Client: The target is translation initiation factor IF-3 from the Parcubacteria group, possibly a single domain of it: MYFNRSQASSEKKFRFNDRIRVPEVMVIDENGENIGVLKIADALALAESKELDLIEVSPLAQPPVCRLTDYGKFQYQQARSQQKAKSKVKKVETKGVRLSFKIAQHDLEVRQKQADKFLSQGHKVHIELRLKGREKAFRDKAREVIQEFLDGLSQTYKIESPIKQMGGTLSTLISKQ

The starting design is a 63-residue minibinder: SEELAVFLYYLMDNMSVDNIVEVLRYFSLEHLKEIDDILNDNDDDFSFELRERVKELIREKEQ

In silico complex, binder last:
């Protein structure tokens, strides 16, 4: 007999074995392979033959998704997944994007997509351009590179810190408008 | 929803991108769009690859 010890009131209860009351289910085997849609009787027979549990891991799909696994193992994996989902609780971080003085247009576009993604996630983006050797003589051009980078962003942003220079490095900080 | 996010991370920990995509074919367009949003919060290559496949599924269902 399985007894699901109570956790906090928000604990999700999962139907398994005889508690699953739908006519068809999509089955994932113990190795993570998609077996396909089975009638519930066939899915239960398969679980019994493998000495595993049939667990309704998502009722949201049509038909619902079930996994062949041990219920105790599933509970452990579920707790890990819940913790990962909680660790993604939205918090504002500062993400860095580096540019080079002679950055090619294609590479500039890659960096712009990266910055756009960070902005879409609600993060602040710190853009940094480090000048090396003879490049240090061309600070106005370096500002133009950063400005070109900013002008090509697709996300609406605001400037938290304008372009500033600290030694051989130019930087600016932006966030989502 | 939290339920959908937990389920998605469960799949990501236990299955390949290809196998996840086959499971996600059984989800509604509304759930797939939510999954796309959840994946946008991740920075790793696995999430990027999966998200591109989810966008393909969304386009298929919108036809």
């Amino acid at each position: 007999m399985y007894f699901n010890r109570s956790q906090a009131s928000s604990e999700k209860k999962f139907r398994f074995n005889d508690r699953i009351r739908v006519p068809e289910v999509m089955v994932i085997d113990e190795n993570g392979e998609n077996i396909g849609v089975l009638k519930i009787a066939d899915a239960l027979a398969l679980a019994e033959s493998k000495e595993l549990d049939l667990i309704e891991v998502s009722p949201l799909a049509q038909p619902p998704v079930c996994r062949l696994t041990d219920y105790g193992k599933f509970q452990y994996q579920q707790a890990r997944s819940q913790q990962k989902a909680k660790s993604k609780v939205k918090k504002v971080e500062t993400k860095g994007v580096r540019l080079s003085f002679k950055i090619a247009q294609h590479d500039l576009e890659v960096r712009q997509k990266q910055a756009d993604k960070f902005l879409s996630q609600g993060h602040k983006v710190h853009i940094e351009l480090r000048l090396k050797g003879r490049e240090k003589a061309f600070r106005d051009k370096a500002r133009e590179v950063i400005q070109e980078f900013l002008d090509g962003l697709s996300q609406t942003y605001k400037i938290e810190s304008p372009i500033k220079q600290m030694g051989g490095t130019l930087s600016t900080l932006i966030s989502k408008q | 929803s939290e339920e959908l996010a937990v389920f998605l991370y469960y799949l990501m920990d236990n299955m390949s991108v290809d196998n996840i995509v086959e499971v996600l074919r059984y989800f509604s367009l509304e759930h797939l769009k939510e999954i796309d949003d959840i994946l946008n919060d991740n920075d790793d290559d696995f999430s990027f690859e999966l998200r591109e496949r989810v966008k393909e599924l969304i386009r298929e269902k919108e036809q």

Where do they meet?

Consultant: The binder's first helix lies along a target helix running from Phe74 to Lys88, using Val6, Tyr9, Tyr10, Asp13 and Asn14. Binder Phe7, Val23 and Tyr26 cover a hydrophobic patch on the target's strands, including Met26, Ile28, Val57 and Val65, while binder Leu4, Phe27 and His31 gather around Leu60 in a target loop. All structures and binding changes here are computational predictions, unconfirmed by measurement.

Client: What happens with glutamine in place of Asn19 and alanine in place of His31 in the binder?

Consultant: The pair is predicted to be harmful, so the starting design remains the current lead. In the second helix, Gln19 keeps asparagine's hydrogen bond to the target's Gly32 backbone and adds bonds to target Asn31 and Glu33. However, Ala31 and binder Phe27 both lose target Leu60. Uncovering that leucine may cost more than the polar contacts return.

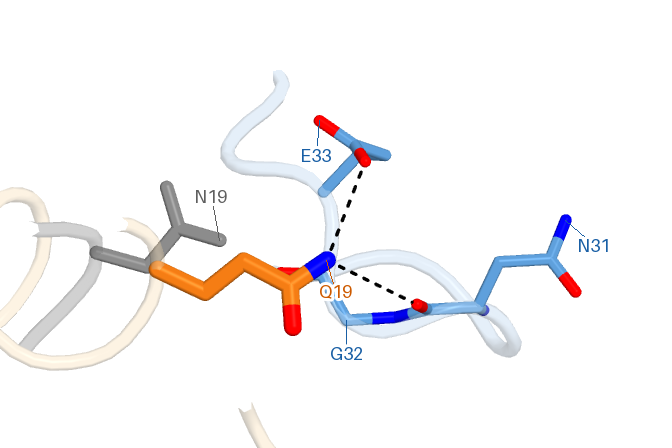
Glutamine (orange) in place of Asn19 (gray), with target Asn31, Gly32 and Glu33 in blue. Dashes in these pictures mark polar contacts in a single prediction; the text goes by what most predictions agree on, which may be fewer bonds.

Client: And tryptophan in place of Glu3, with histidine in place of Tyr9?

Consultant: That underperforms badly in silico, with no reliable placement of the binder. In the current lead, Glu3 forms a salt bridge with target Lys12, and Tyr9 rests against target Lys84, Ala85 and Lys88. Losing the charge or shrinking the ring could each unsettle the first helix.

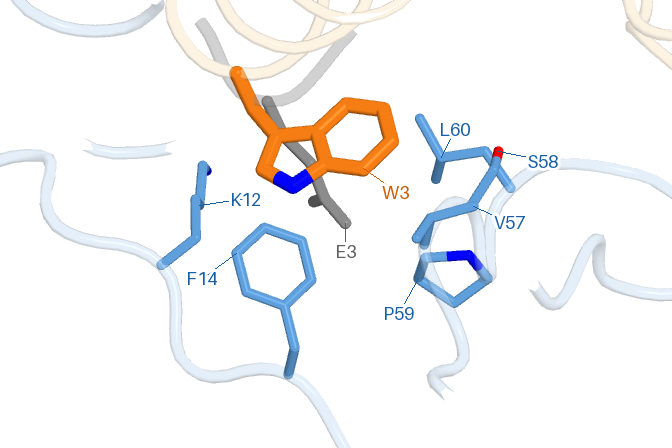
Tryptophan in place of Glu3, near target Lys12, Phe14 and Leu60.

Client: How about leucine in place of Tyr10, tyrosine in place of Phe27 and methionine in place of His31?

Consultant: This step is predicted to be very harmful, and the bound arrangement is uncertain. Tyr10 normally hydrogen-bonds to target Arg67 and leans on target Phe74 and Gln77; leucine has no hydroxyl for that bond. The other swaps alter residues around target Leu60, so the cause cannot be isolated.

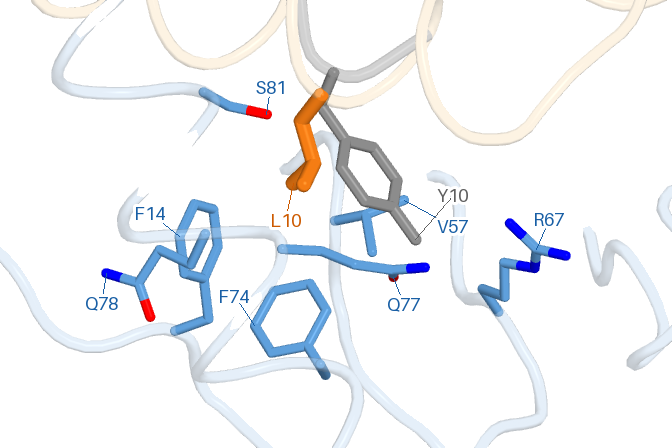
Leucine in place of Tyr10, among target Arg67, Phe74, Gln77 and Ser81.

Client: What about alanine in place of Glu3 and asparagine in place of Asp13?

Consultant: The design underperforms in silico. Ala3 only grazes target Lys12, and Asn13 trades salt bridges with target Arg80 and Lys84 for a hydrogen bond to target Ser81, which loses its backbone hydrogen bond with binder Tyr10. These basic target residues probably prefer acidic partners.

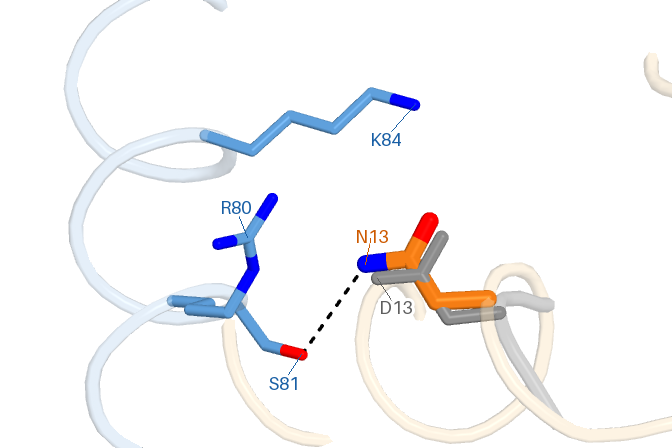
Asparagine in place of Asp13, beside target Arg80, Ser81 and Lys84.

Client: Suppose the binder has phenylalanine in place of Asn19 and aspartate in place of Asn40.

Consultant: The predicted effect is very harmful, leaving no trustworthy complex. A phenyl ring cannot reproduce Asn19's hydrogen bond to the target's Gly32 backbone. Asn40, in the third helix, has no lasting target contact, which makes position 19 the likelier cause, though unproven.

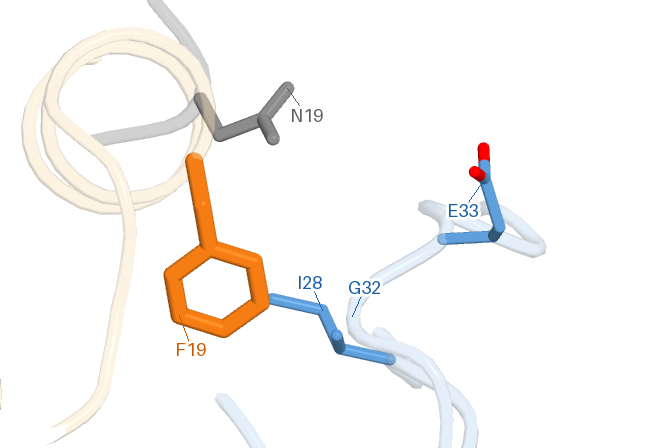
Phenylalanine in place of Asn19, near target Ile28, Gly32 and Glu33.

Client: What comes of glutamine in place of Glu2, valine in place of Tyr10 and threonine in place of Asp43?

Consultant: It underperforms severely in silico, and its contacts cannot be read reliably. In the current lead, Glu2 only brushes target Gln82, and Asp43 sits in a loop with no stable partner. Suspicion falls on valine, which is short, suits helices poorly and cannot replace tyrosine's bond to target Arg67.

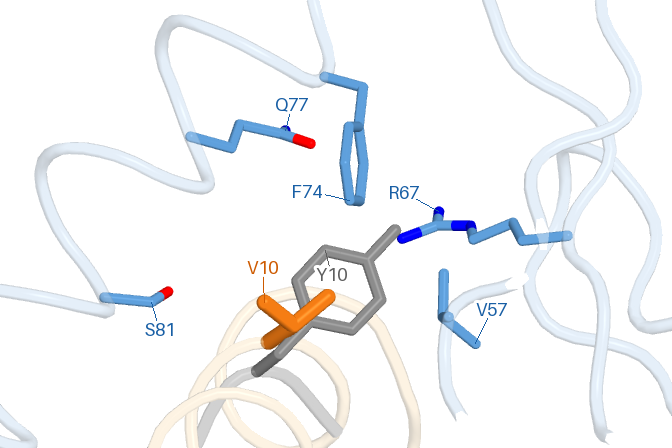
Valine in place of Tyr10, with target Val57, Arg67, Phe74 and Gln77.

Client: And isoleucine in place of Val6, with glutamate in place of Asp41?

Consultant: Those swaps are predicted to be harmless but no improvement, so neither is kept. Ile6 retains valine's contacts with target Ser81 and Gln82 and reaches Ala85 too. Glu41 forms a salt bridge with target Lys90, where aspartate merely skims target Lys88. The added contacts bring no evident benefit.

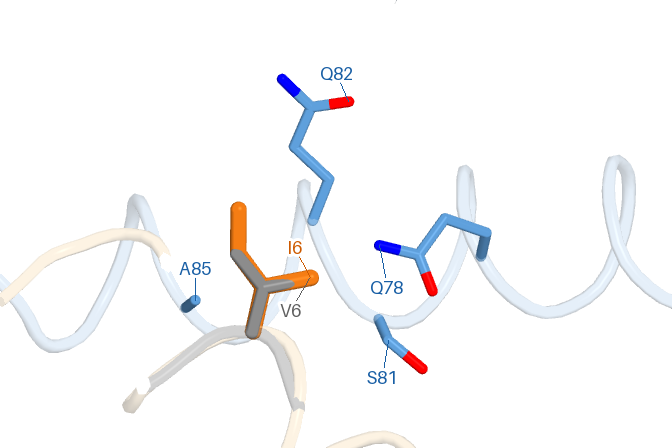
Isoleucine in place of Val6, against target Ser81, Gln82 and Ala85.

Client: Take arginine in place of Tyr9, methionine in place of Phe27 and glutamate in place of Asn42.

Consultant: Together they are predicted to be very harmful. Arg9 loses target Ala85 and brings a positive charge close to target Lys88, while binder Val6 and Tyr10 lose their hold on target Ser81. Met27 still covers target Leu60 and Ala61, and Glu42 turns a hydrogen bond with Lys88 into a salt bridge. Repulsion at position 9 is therefore a plausible cause.

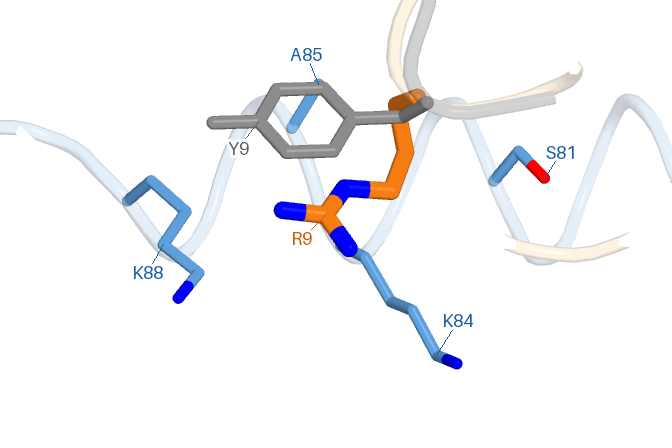
Arginine in place of Tyr9, alongside target Lys84, Ala85 and Lys88.

Client: What of tryptophan in place of Tyr10, glutamate in place of Asp13 and arginine in place of Glu22?

Consultant: In silico, this underperforms by a wide margin. Trp10 lies against target Ile28 and Arg67, giving up tyrosine's hydrogen bonds and its contacts with the target helix. Glu13 keeps target Lys84 but loses Arg80, and position 22 still hardly meets target Asn34. Binder Asn14 and Asn19 also lose their hydrogen bonds, suggesting that the larger side chains shift the binder.

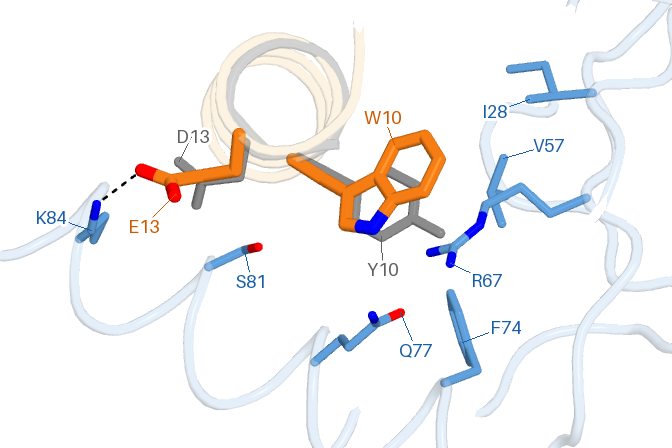
Tryptophan in place of Tyr10 and glutamate in place of Asp13, with target Ile28, Arg67 and Lys84.

Client: How does the binder fare with serine in place of Val6, leucine in place of Tyr10 and asparagine in place of Asp43?

Consultant: It underperforms in silico. Leu10 preserves the contacts with target Phe74, Gln77 and Ser81, but not the bond to Arg67. Ser6 exchanges valine's packing for hydrogen bonds to target Gln78 and the Gln82 backbone, and position 43 stays unengaged. The new bonds apparently fail to cover the losses.

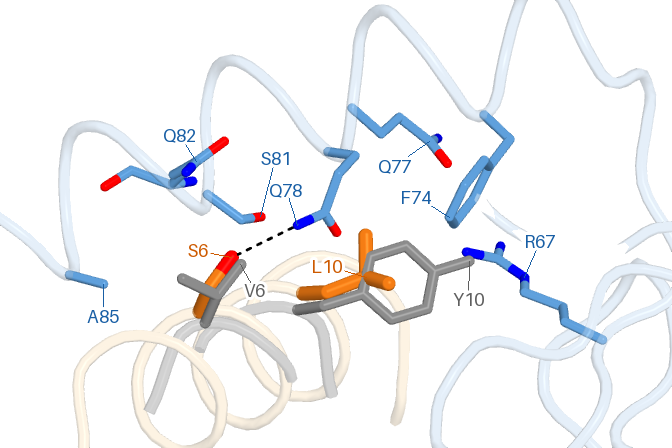
Leucine in place of Tyr10 and serine in place of Val6, with target Arg67, Phe74, Gln78 and Gln82.

Client: Consider tyrosine in place of Phe7, valine in place of Leu11 and tryptophan in place of Tyr26.

Consultant: That combination is predicted to be strongly harmful. Tyr7 loses target Val65, and Val11 loses a faint contact with target Ile28. Trp26 keeps target Met26 and Pro63 but leaves Val37 and Gln62, including the backbone bond to the latter. Binder Phe27 also slips off target Leu60. This largely hydrophobic surface may have little room for extra bulk or a hydroxyl.

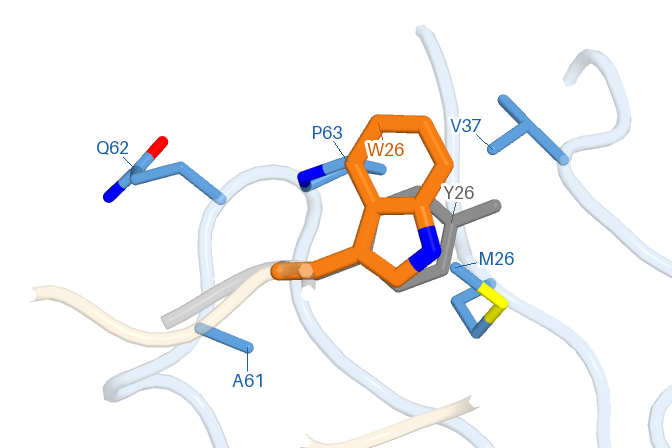
Tryptophan in place of Tyr26, near target Met26, Val37, Gln62 and Pro63.

Client: And histidine in place of Tyr9, with alanine in place of Tyr26?

Consultant: This step is predicted to be harmful. His9 touches target Ala85 but no longer Lys84 or Lys88. Ala26 keeps the backbone bond to target Gln62 while shedding all the ring's packing, and binder Leu4 loses target Leu60. Less buried surface is a likely explanation.

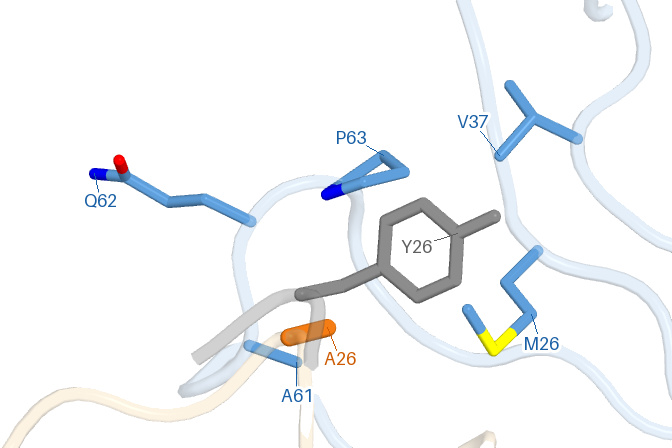
Alanine in place of Tyr26, facing target Met26, Val37, Gln62 and Pro63.

Client: What about leucine in place of Tyr10 together with glutamate in place of Tyr26?

Consultant: It underperforms heavily in silico, without a dependable bound structure. Beyond removing the hydroxyl that bonds to target Arg67, it would put a charge near target Met26, Val37 and Pro63, a nonpolar setting that probably suits glutamate poorly.

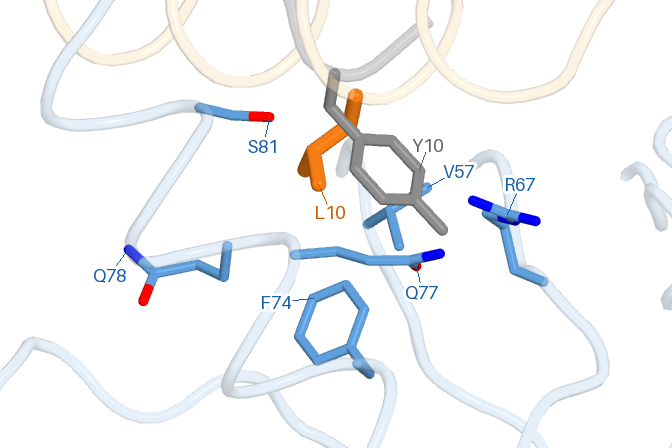
Leucine in place of Tyr10, near target Val57, Arg67, Phe74 and Gln77.

Client: How about alanine in place of Phe7 and isoleucine in place of Val23?

Consultant: The swaps are predicted to be harmful, leaving the starting design as the current lead. Ile23 meets target Met26, Ile28 and Val65 just as valine does. Ala7 keeps target Ser58 but loses Val57 and Val65, and binder Tyr10 picks up Val57 while losing its bond with target Ser81. The interface may be rearranging around a gap left by the ring.

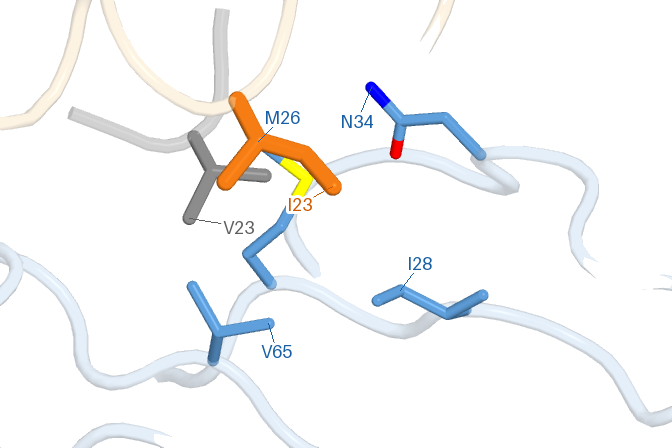
Isoleucine in place of Val23, over target Met26, Ile28 and Val65.

Client: What happens with methionine in place of Glu2 and glutamine in place of Asn14?

Consultant: This design outperforms in silico and becomes the current lead. Met2 settles against target Ala85, whereas glutamate only brushes target Gln82. Gln14, at the other end of the first helix, keeps the hydrogen bond to target Gln77 and also reaches Arg67. Either the nonpolar contact or the longer amide could account for the gain.

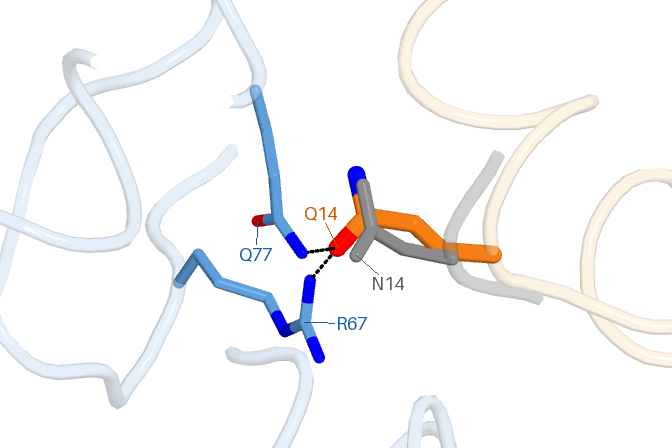
Glutamine in place of Asn14, with target Arg67 and Gln77.

Client: On that design, what about glutamine in place of Glu22, isoleucine in place of Phe48 and valine in place of Ile58?

Consultant: The step is predicted to be helpful, and all three swaps join the current lead. Neutral Gln22 rests against target Asn34, which glutamate scarcely reaches, and binder Val6 gains target Ala85. Positions 48 and 58, in the fourth helix, have no persistent target contact before or after, so any contribution from them is presumably indirect.

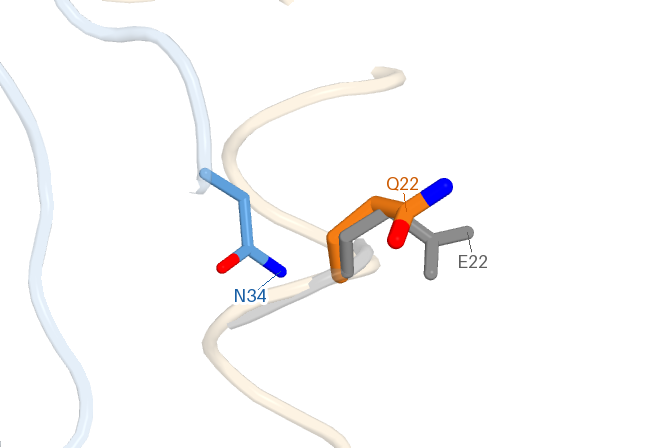
Glutamine in place of Glu22, beside target Asn34.

Client: And glutamate in place of Gln22, leucine in place of Tyr26 and proline in place of Asp43?

Consultant: These are predicted to be harmless, about level with the current lead, which stays unchanged. Leu26 retains target Met26, Pro63 and the Gln62 backbone bond, though not Val37, and Pro43 remains unengaged. Glu22 largely releases target Asn34, but binder Asn19 takes it up. That may offset other losses, including binder Gln14's bond to target Gln77 and binder Asn42's to target Lys88.

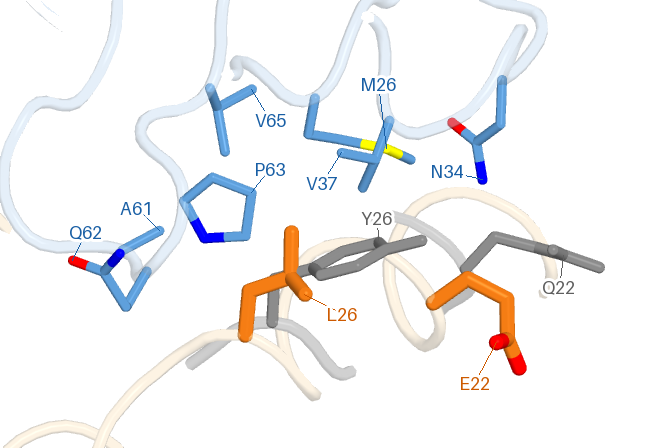
Leucine in place of Tyr26 and glutamate in place of Gln22, with target Met26, Asn34, Gln62 and Pro63.

Client: Which design comes out best overall?

Consultant: The one carrying Met2, Gln14, Gln22, Ile48 and Val58, which far outperforms the start in silico and has a confidently modelled interface: SMELAVFLYYLMDQMSVDNIVQVLRYFSLEHLKEIDDILNDNDDDFSIELRERVKELVREKEQ

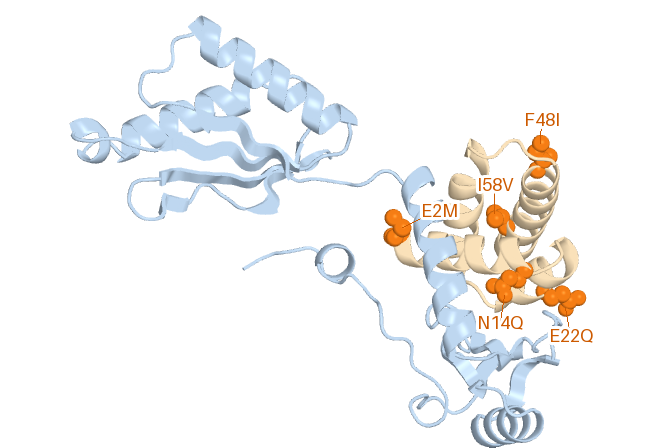
The final complex, with the target pale blue, the binder pale orange and side chains that differ from the start as orange spheres.

Client: So what does this target want from a binder?

Consultant: The swaps come in groups, so individual preferences are inferences. Along the binder's first helix, the predictions favor phenylalanine at 7 for target Val57 and Val65, tyrosine at 9 against the target's lysines, and tyrosine at 10 to link target Arg67 with the target helix. They also favor acids at 3 and 13 for target Lys12, Arg80 and Lys84, valine or isoleucine at 6, and methionine at 2 paired with glutamine at 14.

In and beyond the second helix, they favor Asn19 for the target's Gly32 backbone, a nonpolar residue at 23, and Phe27 and His31 around target Leu60. Position 26 suits tyrosine, with leucine tolerated in one combination, and Gln22 is favored in company with Ile48 and Val58.

They argue against replacing Tyr10, putting positive charge at 9, neutralizing the acids at 3 and 13, shrinking 7 or 26 to alanine, or placing tryptophan or glutamate at 26.